# Designing a minibinder for a DUF2493 domain-containing protein from Actinomycetes

Target sequence: MAGVMTIVGVSGHQRLPDAARLHADRTIREILAAVPGSLVGLSSLAEGADQLFAEILVDLGGTLHAVVPAKGYDATFSGAALDRFQRLLSAADIVTVLDHPEPGEAAYDDAGKFVAENSELLIAVWDGQPARGLGGTADAVAHARRFDRQVVIVWPDGVQRS

Starting binder: MSQEAAKKMLKEAKALLQKLKEMGAISEEEAKEAEEIIEELEKYDELTRRQKSVLFRLTARLHHALKMSQ

Folding the sequences together gives this model.
Amino acid sequence: MAGVMTIVGVSGHQRLPDAARLHADRTIREILAAVPGSLVGLSSLAEGADQLFAEILVDLGGTLHAVVPAKGYDATFSGAALDRFQRLLSAADIVTVLDHPEPGEAAYDDAGKFVAENSELLIAVWDGQPARGLGGTADAVAHARRFDRQVVIVWPDGVQRS
Amino acid sequence: MSQEAAKKMLKEAKALLQKLKEMGAISEEEAKEAEEIIEELEKYDELTRRQKSVLFRLTARLHHALKMSQ
């Protein structure tokens, strides 16, 4: 059989309690290491889940496809998150910049839906609760399910989101 | 993705495919499949959402092949 390729995307919270981050690091690594054949990962490289996923993917030798929501996205980061964003963007094998003139809820929603509908498997680092006024992970999961994509929820029992 | 971004990706996929063929980094069967997809997509001024997804998957496959050849 010609090479099997699996496209895995990520959605998830930008702020991860330590317990959730450690759980996600272990669980995402297990999921990605078990993928047969070629591995392509889709991430918007947002702080938190997106960057964690991308770091693991690169460690495992997968192909990183960065989905940048808008022009000026880098300006939304600071400190260590900016350093990680720049490093991961540099390591990305493919970069898609969505056609939005500036960052914002519409751009983030578009990027989340782009990732969800183009993934065969969506890893959602998500406590399962409804969005708190920003949309995002809940919307991406709903979108993935509407397109019949597999969704794996990654969250440790009994931990509240930050 | 915009139609302009999609058309750029299509041109890049075509160039990457040619590079892979010259390197011997892609089988004749895979190259033929990729060529047929590229030729079909080149017929359209605007690509549908489904066609953009086909292009996206093709591009991912070609980049992976390049990465594995290095």

All structures and binding effects here are predicted by computer, not measured in a laboratory.

## Step 1: K8→E and H64→F

Problem: Are the binder substitutions K8→E and H64→F bad news for binding?

Solution: No, they are predicted to be good news, and the pair becomes the incumbent, the best design so far. Position 8, in the binder's first helix, makes no lasting target contact either way. In the third helix, H64 hydrogen-bonds to target S38; F64 trades that bond for packing against target M5 while still touching S38. Binder S53 also gains hydrogen bonds to target R149 and the E117 backbone. The nonpolar ring plausibly helps, but neither substitution is tested alone.

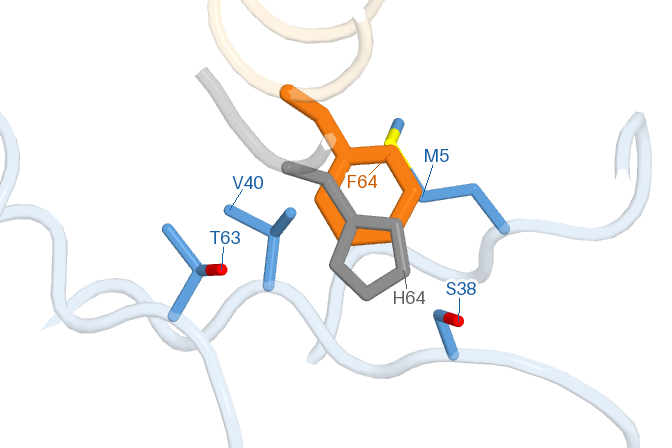
H64→F, with the old side chain gray, the new one orange, and target M5, S38, V40 and T63 blue. These views use one predicted model apiece and draw its polar contacts as dashes; only those that persist from model to model count as bonds in the text.

## Step 2: F64→L and K67→I

Problem: Characterise the binding outcome of F64→L with K67→I.

Solution: Predicted binding is impaired, so the incumbent stays. L64 still lies against target M5 and S38, but I67 cannot reproduce lysine's hydrogen bond to target T63 or salt bridge with D93. Binder R49 also loses its salt bridge with target E117. The lost polar contacts may be responsible, though the substitutions cannot be separated.

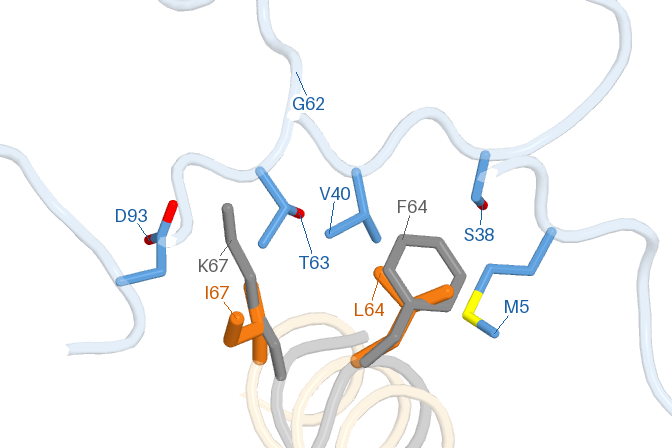
F64→L and K67→I near target M5, S38, T63 and D93.

## Step 3: R50→W

Problem: Could R50→W boost predicted affinity for the target?

Solution: No, it is predicted to reduce binding sharply, and is discarded. R50, early in the third helix, hydrogen-bonds to the backbone of target R146 and rests against F147. With tryptophan, no reliable complex emerges, perhaps because a rigid ring cannot copy arginine's flexible reach.

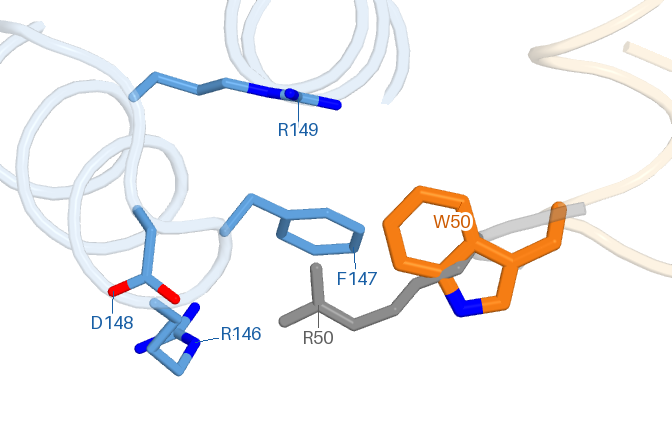
R50→W near target R146 and F147.

## Step 4: R57→K

Problem: Does R57→K do anything to binding at all?

Solution: Yes, it greatly weakens predicted binding, and the incumbent stands. R57, midway along the third helix, leans on target I7, close to the similarly charged R149. Lysine keeps the charge, yet the binder cannot be placed with confidence, so positive charge alone seems insufficient.

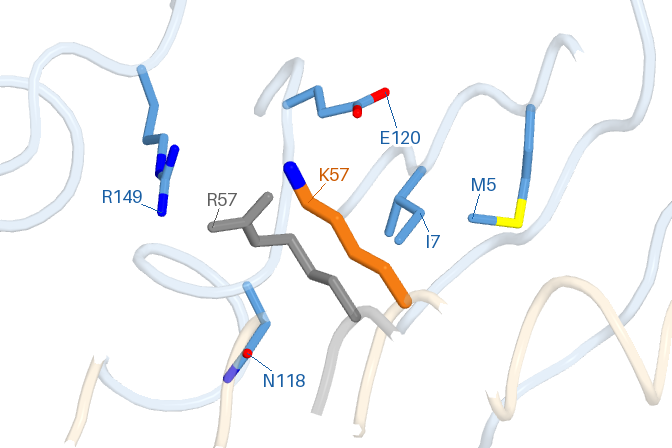
R57→K near target I7, N118 and R149.

## Step 5: H63→R

Problem: May I ask whether H63→R is bad news for binding?

Solution: No, the prediction is very good news, and this becomes the incumbent. Both side chains pack against I94 on a target strand, while binder K67 loses some packing on target D93. These contacts do not explain so large a gain.

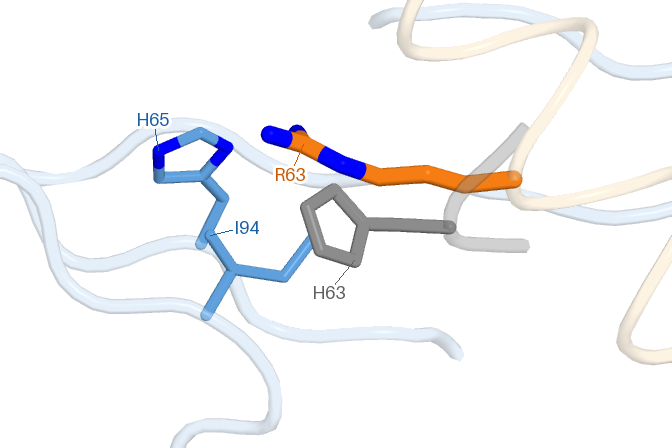
H63→R near target H65 and I94.

## Step 6: R49→Q

Problem: Characterise the effect of R49→Q.

Solution: Modelled binding is impaired, and arginine stays. Binder R49 forms a salt bridge with E117 on a target helix and touches F147. Neutral glutamine keeps only the F147 contact, suggesting that the charge pairing matters.

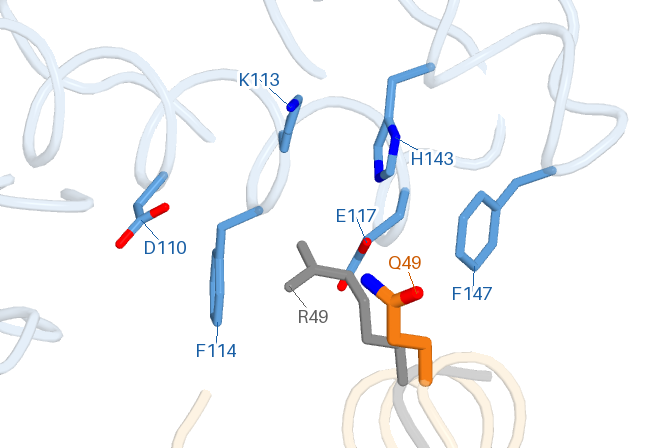
R49→Q near target E117 and F147.

## Step 7: F64→T

Problem: Could F64→T strengthen computed binding?

Solution: No, a large drop is predicted, so F64 remains. Its ring covers target G3, M5 and S38, whereas the small, polar threonine hydrogen-bonds to target T63 instead. The binder shifts, gaining a salt bridge from R57 to target E120 but losing R50's contacts with target R146 and F147. The ring appears to help seat the whole helix.

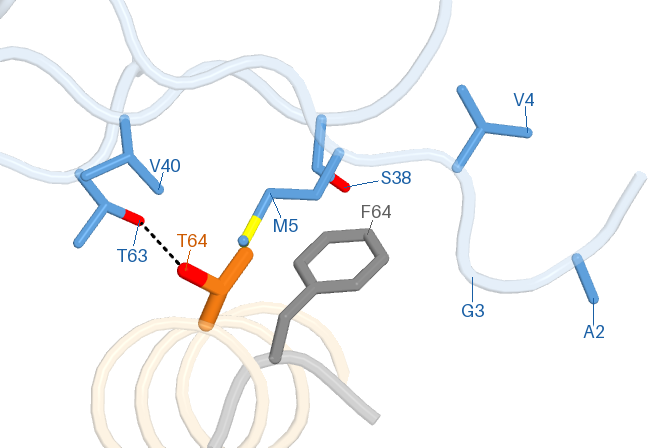
F64→T near target G3, M5, S38 and T63.

## Step 8: R57→L and F64→I

Problem: Do R57→L and F64→I together affect binding at all?

Solution: Yes, predicted binding is far weaker, and both are dropped. Branched aliphatic side chains replace the arginine on target I7 and the ring over target G3, M5 and S38, and no dependable binding arrangement is found. Either substitution could be responsible.

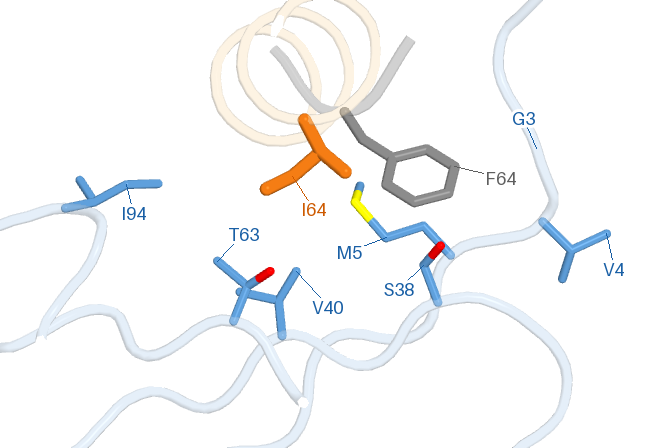
F64→I near target G3, M5 and S38.

## Step 9: R49→L

Problem: Is R49→L bad news for the binder?

Solution: Yes, the prediction is very bad news, and the incumbent holds. Leucine cannot form arginine's salt bridge with target E117, and the modelled complex becomes uncertain. Glutamine also lacks that bridge, so its loss does not explain why leucine fares so much worse.

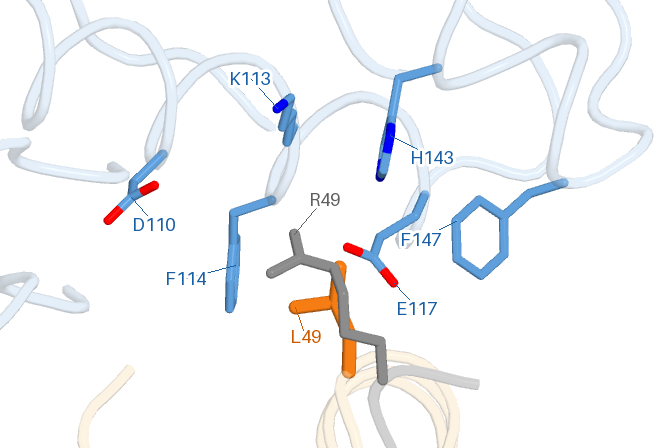
R49→L near target E117 and F147.

## Step 10: A60→V

Problem: Characterise the binding outcome of A60→V.

Solution: Predicted binding improves, giving a new incumbent. A60, in the third helix, only grazes target M5 and I7. Valine reaches I7 and V40 on the target's strands, and binder R57 gains packing against target N118. The extra methyl groups probably fill a hydrophobic space that alanine leaves open.

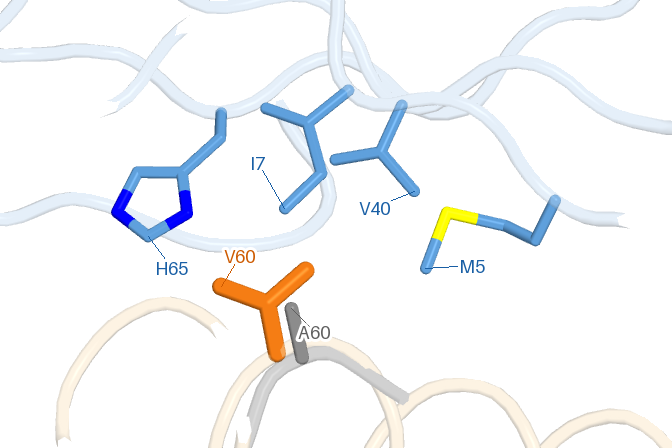
A60→V near target M5, I7 and V40.

## Step 11: S27→W and F56→Q

Problem: Could S27→W with F56→Q boost modelled affinity?

Solution: No, predicted binding falls steeply, and neither is kept. Binder S27 sits in a loop without persistent target contacts, while F56 nestles among target L42, H65, F114 and N118. The variant has no trustworthy placement. Putting a polar amide in this largely nonpolar site is the likelier cause, although tryptophan may contribute.

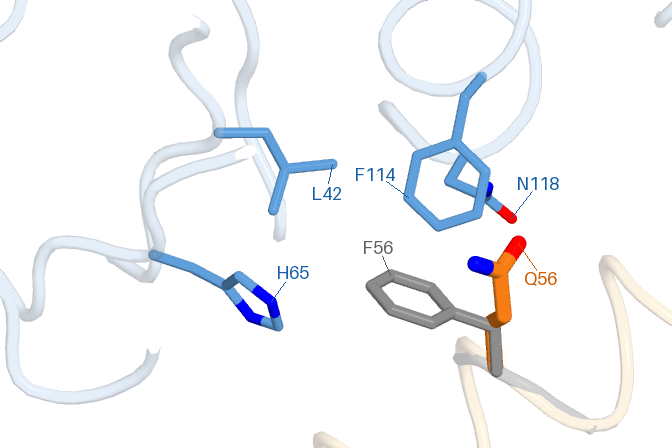
F56→Q, with the variant overlaid on the incumbent's pose, near target L42, H65, F114 and N118.

## Step 12: R57→M

Problem: Does R57→M make any difference to binding?

Solution: Yes, it weakens computed binding, so R57 stays. Methionine preserves the packing on target I7 and N118, adds S119, and removes the positive charge near target R149. That sounds favorable, and the contacts leave the decline unexplained.

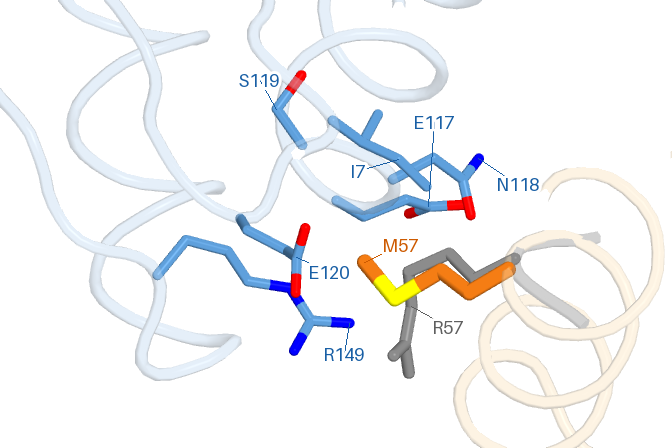
R57→M near target I7, N118, S119 and R149.

## Step 13: R49→V

Problem: Would you say R49→V is bad news for binding?

Solution: Yes, it is predicted to be, and the incumbent is retained. R49 now lies along target E117, H143 and F147, still forming its salt bridge with E117. Short, uncharged valine touches only F147. Like glutamine and leucine, it presumably suffers from having no charge to offer the glutamate.

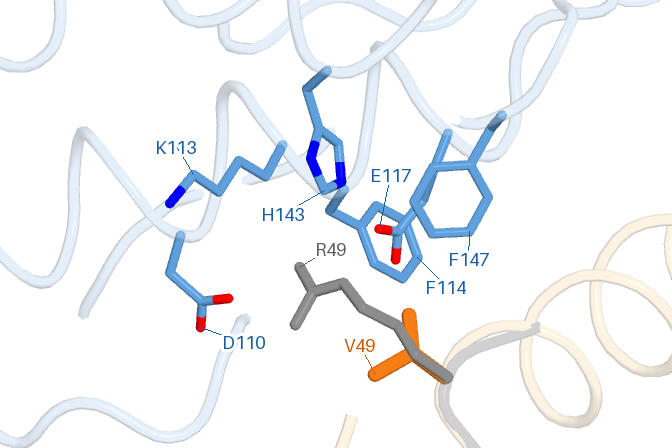
R49→V near target E117, H143 and F147.

## Step 14: E30→D

Problem: Characterise the effect of E30→D.

Solution: Predicted binding is essentially unchanged, and the incumbent keeps E30. This residue, in the binder's second helix, touches target M1. The shorter aspartate has no sustained target contact, which suggests that touching the target's terminus contributes little.

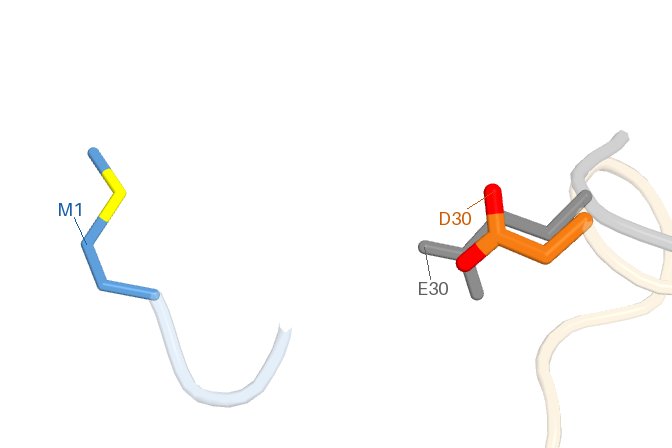
E30→D near target M1.

## Step 15: R57→Y

Problem: Could R57→Y tighten predicted binding?

Solution: No, it is expected to reduce binding greatly, and is set aside. A stiff aromatic ring replaces the flexible chain lying on target I7 and N118, and the prediction cannot settle on a complex. Tyrosine may be the wrong shape for this site.

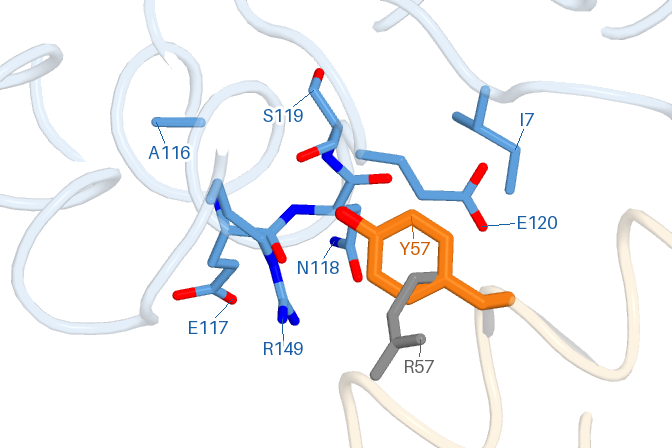
R57→Y, with the variant overlaid on the incumbent's pose, near target I7, N118 and R149.

## Step 16: R61→K

Problem: Does R61→K do anything to binding?

Solution: Yes, it weakens predicted binding, and arginine remains. R61, in the third helix, packs on target M5, hydrogen-bonds to its backbone and forms a salt bridge with E120. Lysine retains the packing and bridge and also touches target M1, but loses the hydrogen bond. Arginine's broad guanidinium group seems better able to serve both partners.

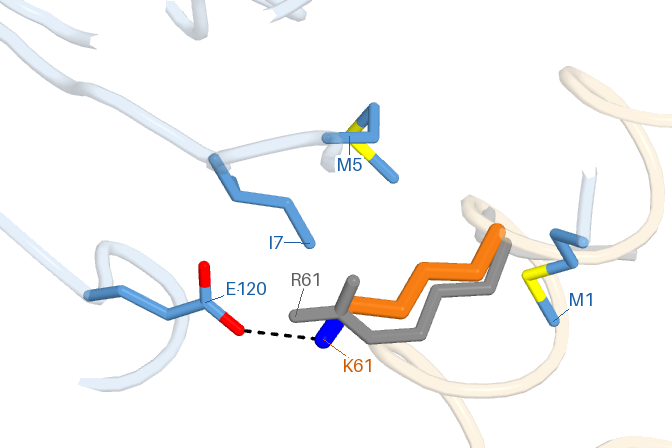
R61→K near target M1, M5 and E120.

## Step 17: R57→G

Problem: Is R57→G bad news for binding?

Solution: Yes, the predicted loss is large, and the incumbent stands. Glycine scarcely reaches target I7 and gives up arginine's packing on target N118. Having no side chain, it probably leaves a gap and may also loosen the helix.

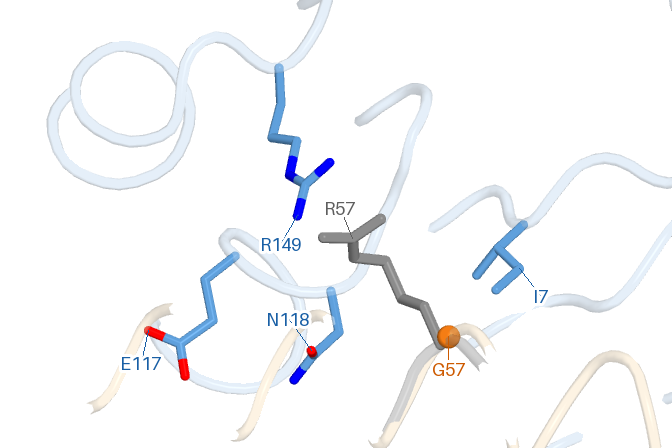
R57→G near target I7 and N118.

## The final design

The best design, from step 10, carries K8→E, A60→V, H63→R and H64→F. It is predicted to bind far better than the starting binder, with a confidently modelled interface.

Final binder: MSQEAAKEMLKEAKALLQKLKEMGAISEEEAKEAEEIIEELEKYDELTRRQKSVLFRLTVRLRFALKMSQ

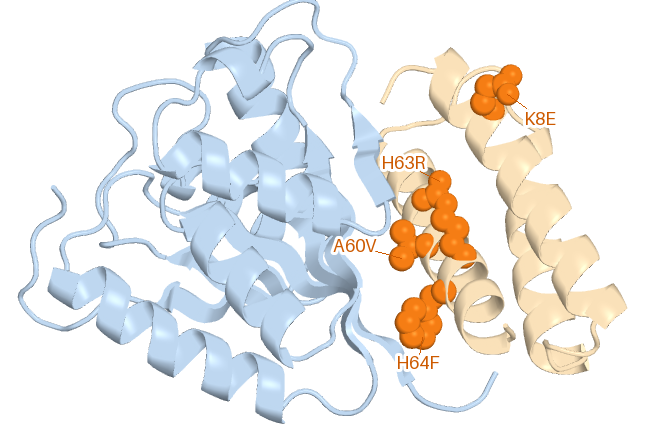
The final complex, with the target pale blue, the binder pale orange, and side chains that differ from the start as orange spheres.

## What this target wants from a binder

The predictions favor a helix, here the binder's third, that lays hydrophobic side chains across the target's strands. Valine suits position 60, against target I7 and V40. Phenylalanine suits position 64, over target M5 and S38. It also appears to suit position 56, beside target L42 and F114, though that position is only changed as part of a pair.

Around this core, the predictions favor arginines: binder R49 paired with target E117, R50 at the target's R146 backbone and F147, R57 on target I7 and N118, R61 linking the target's M5 backbone and E120, and R63 on target I94. Binder S53 and K67 supply further polar contacts, but their individual value is untested.

The substitutions to avoid, by these predictions, are neutral residues at 49, tryptophan at 50, a small polar residue at 64, and even the conservative swap to lysine at 57 or 61. Every replacement tried at 57 fares worse than arginine, with methionine costing the least.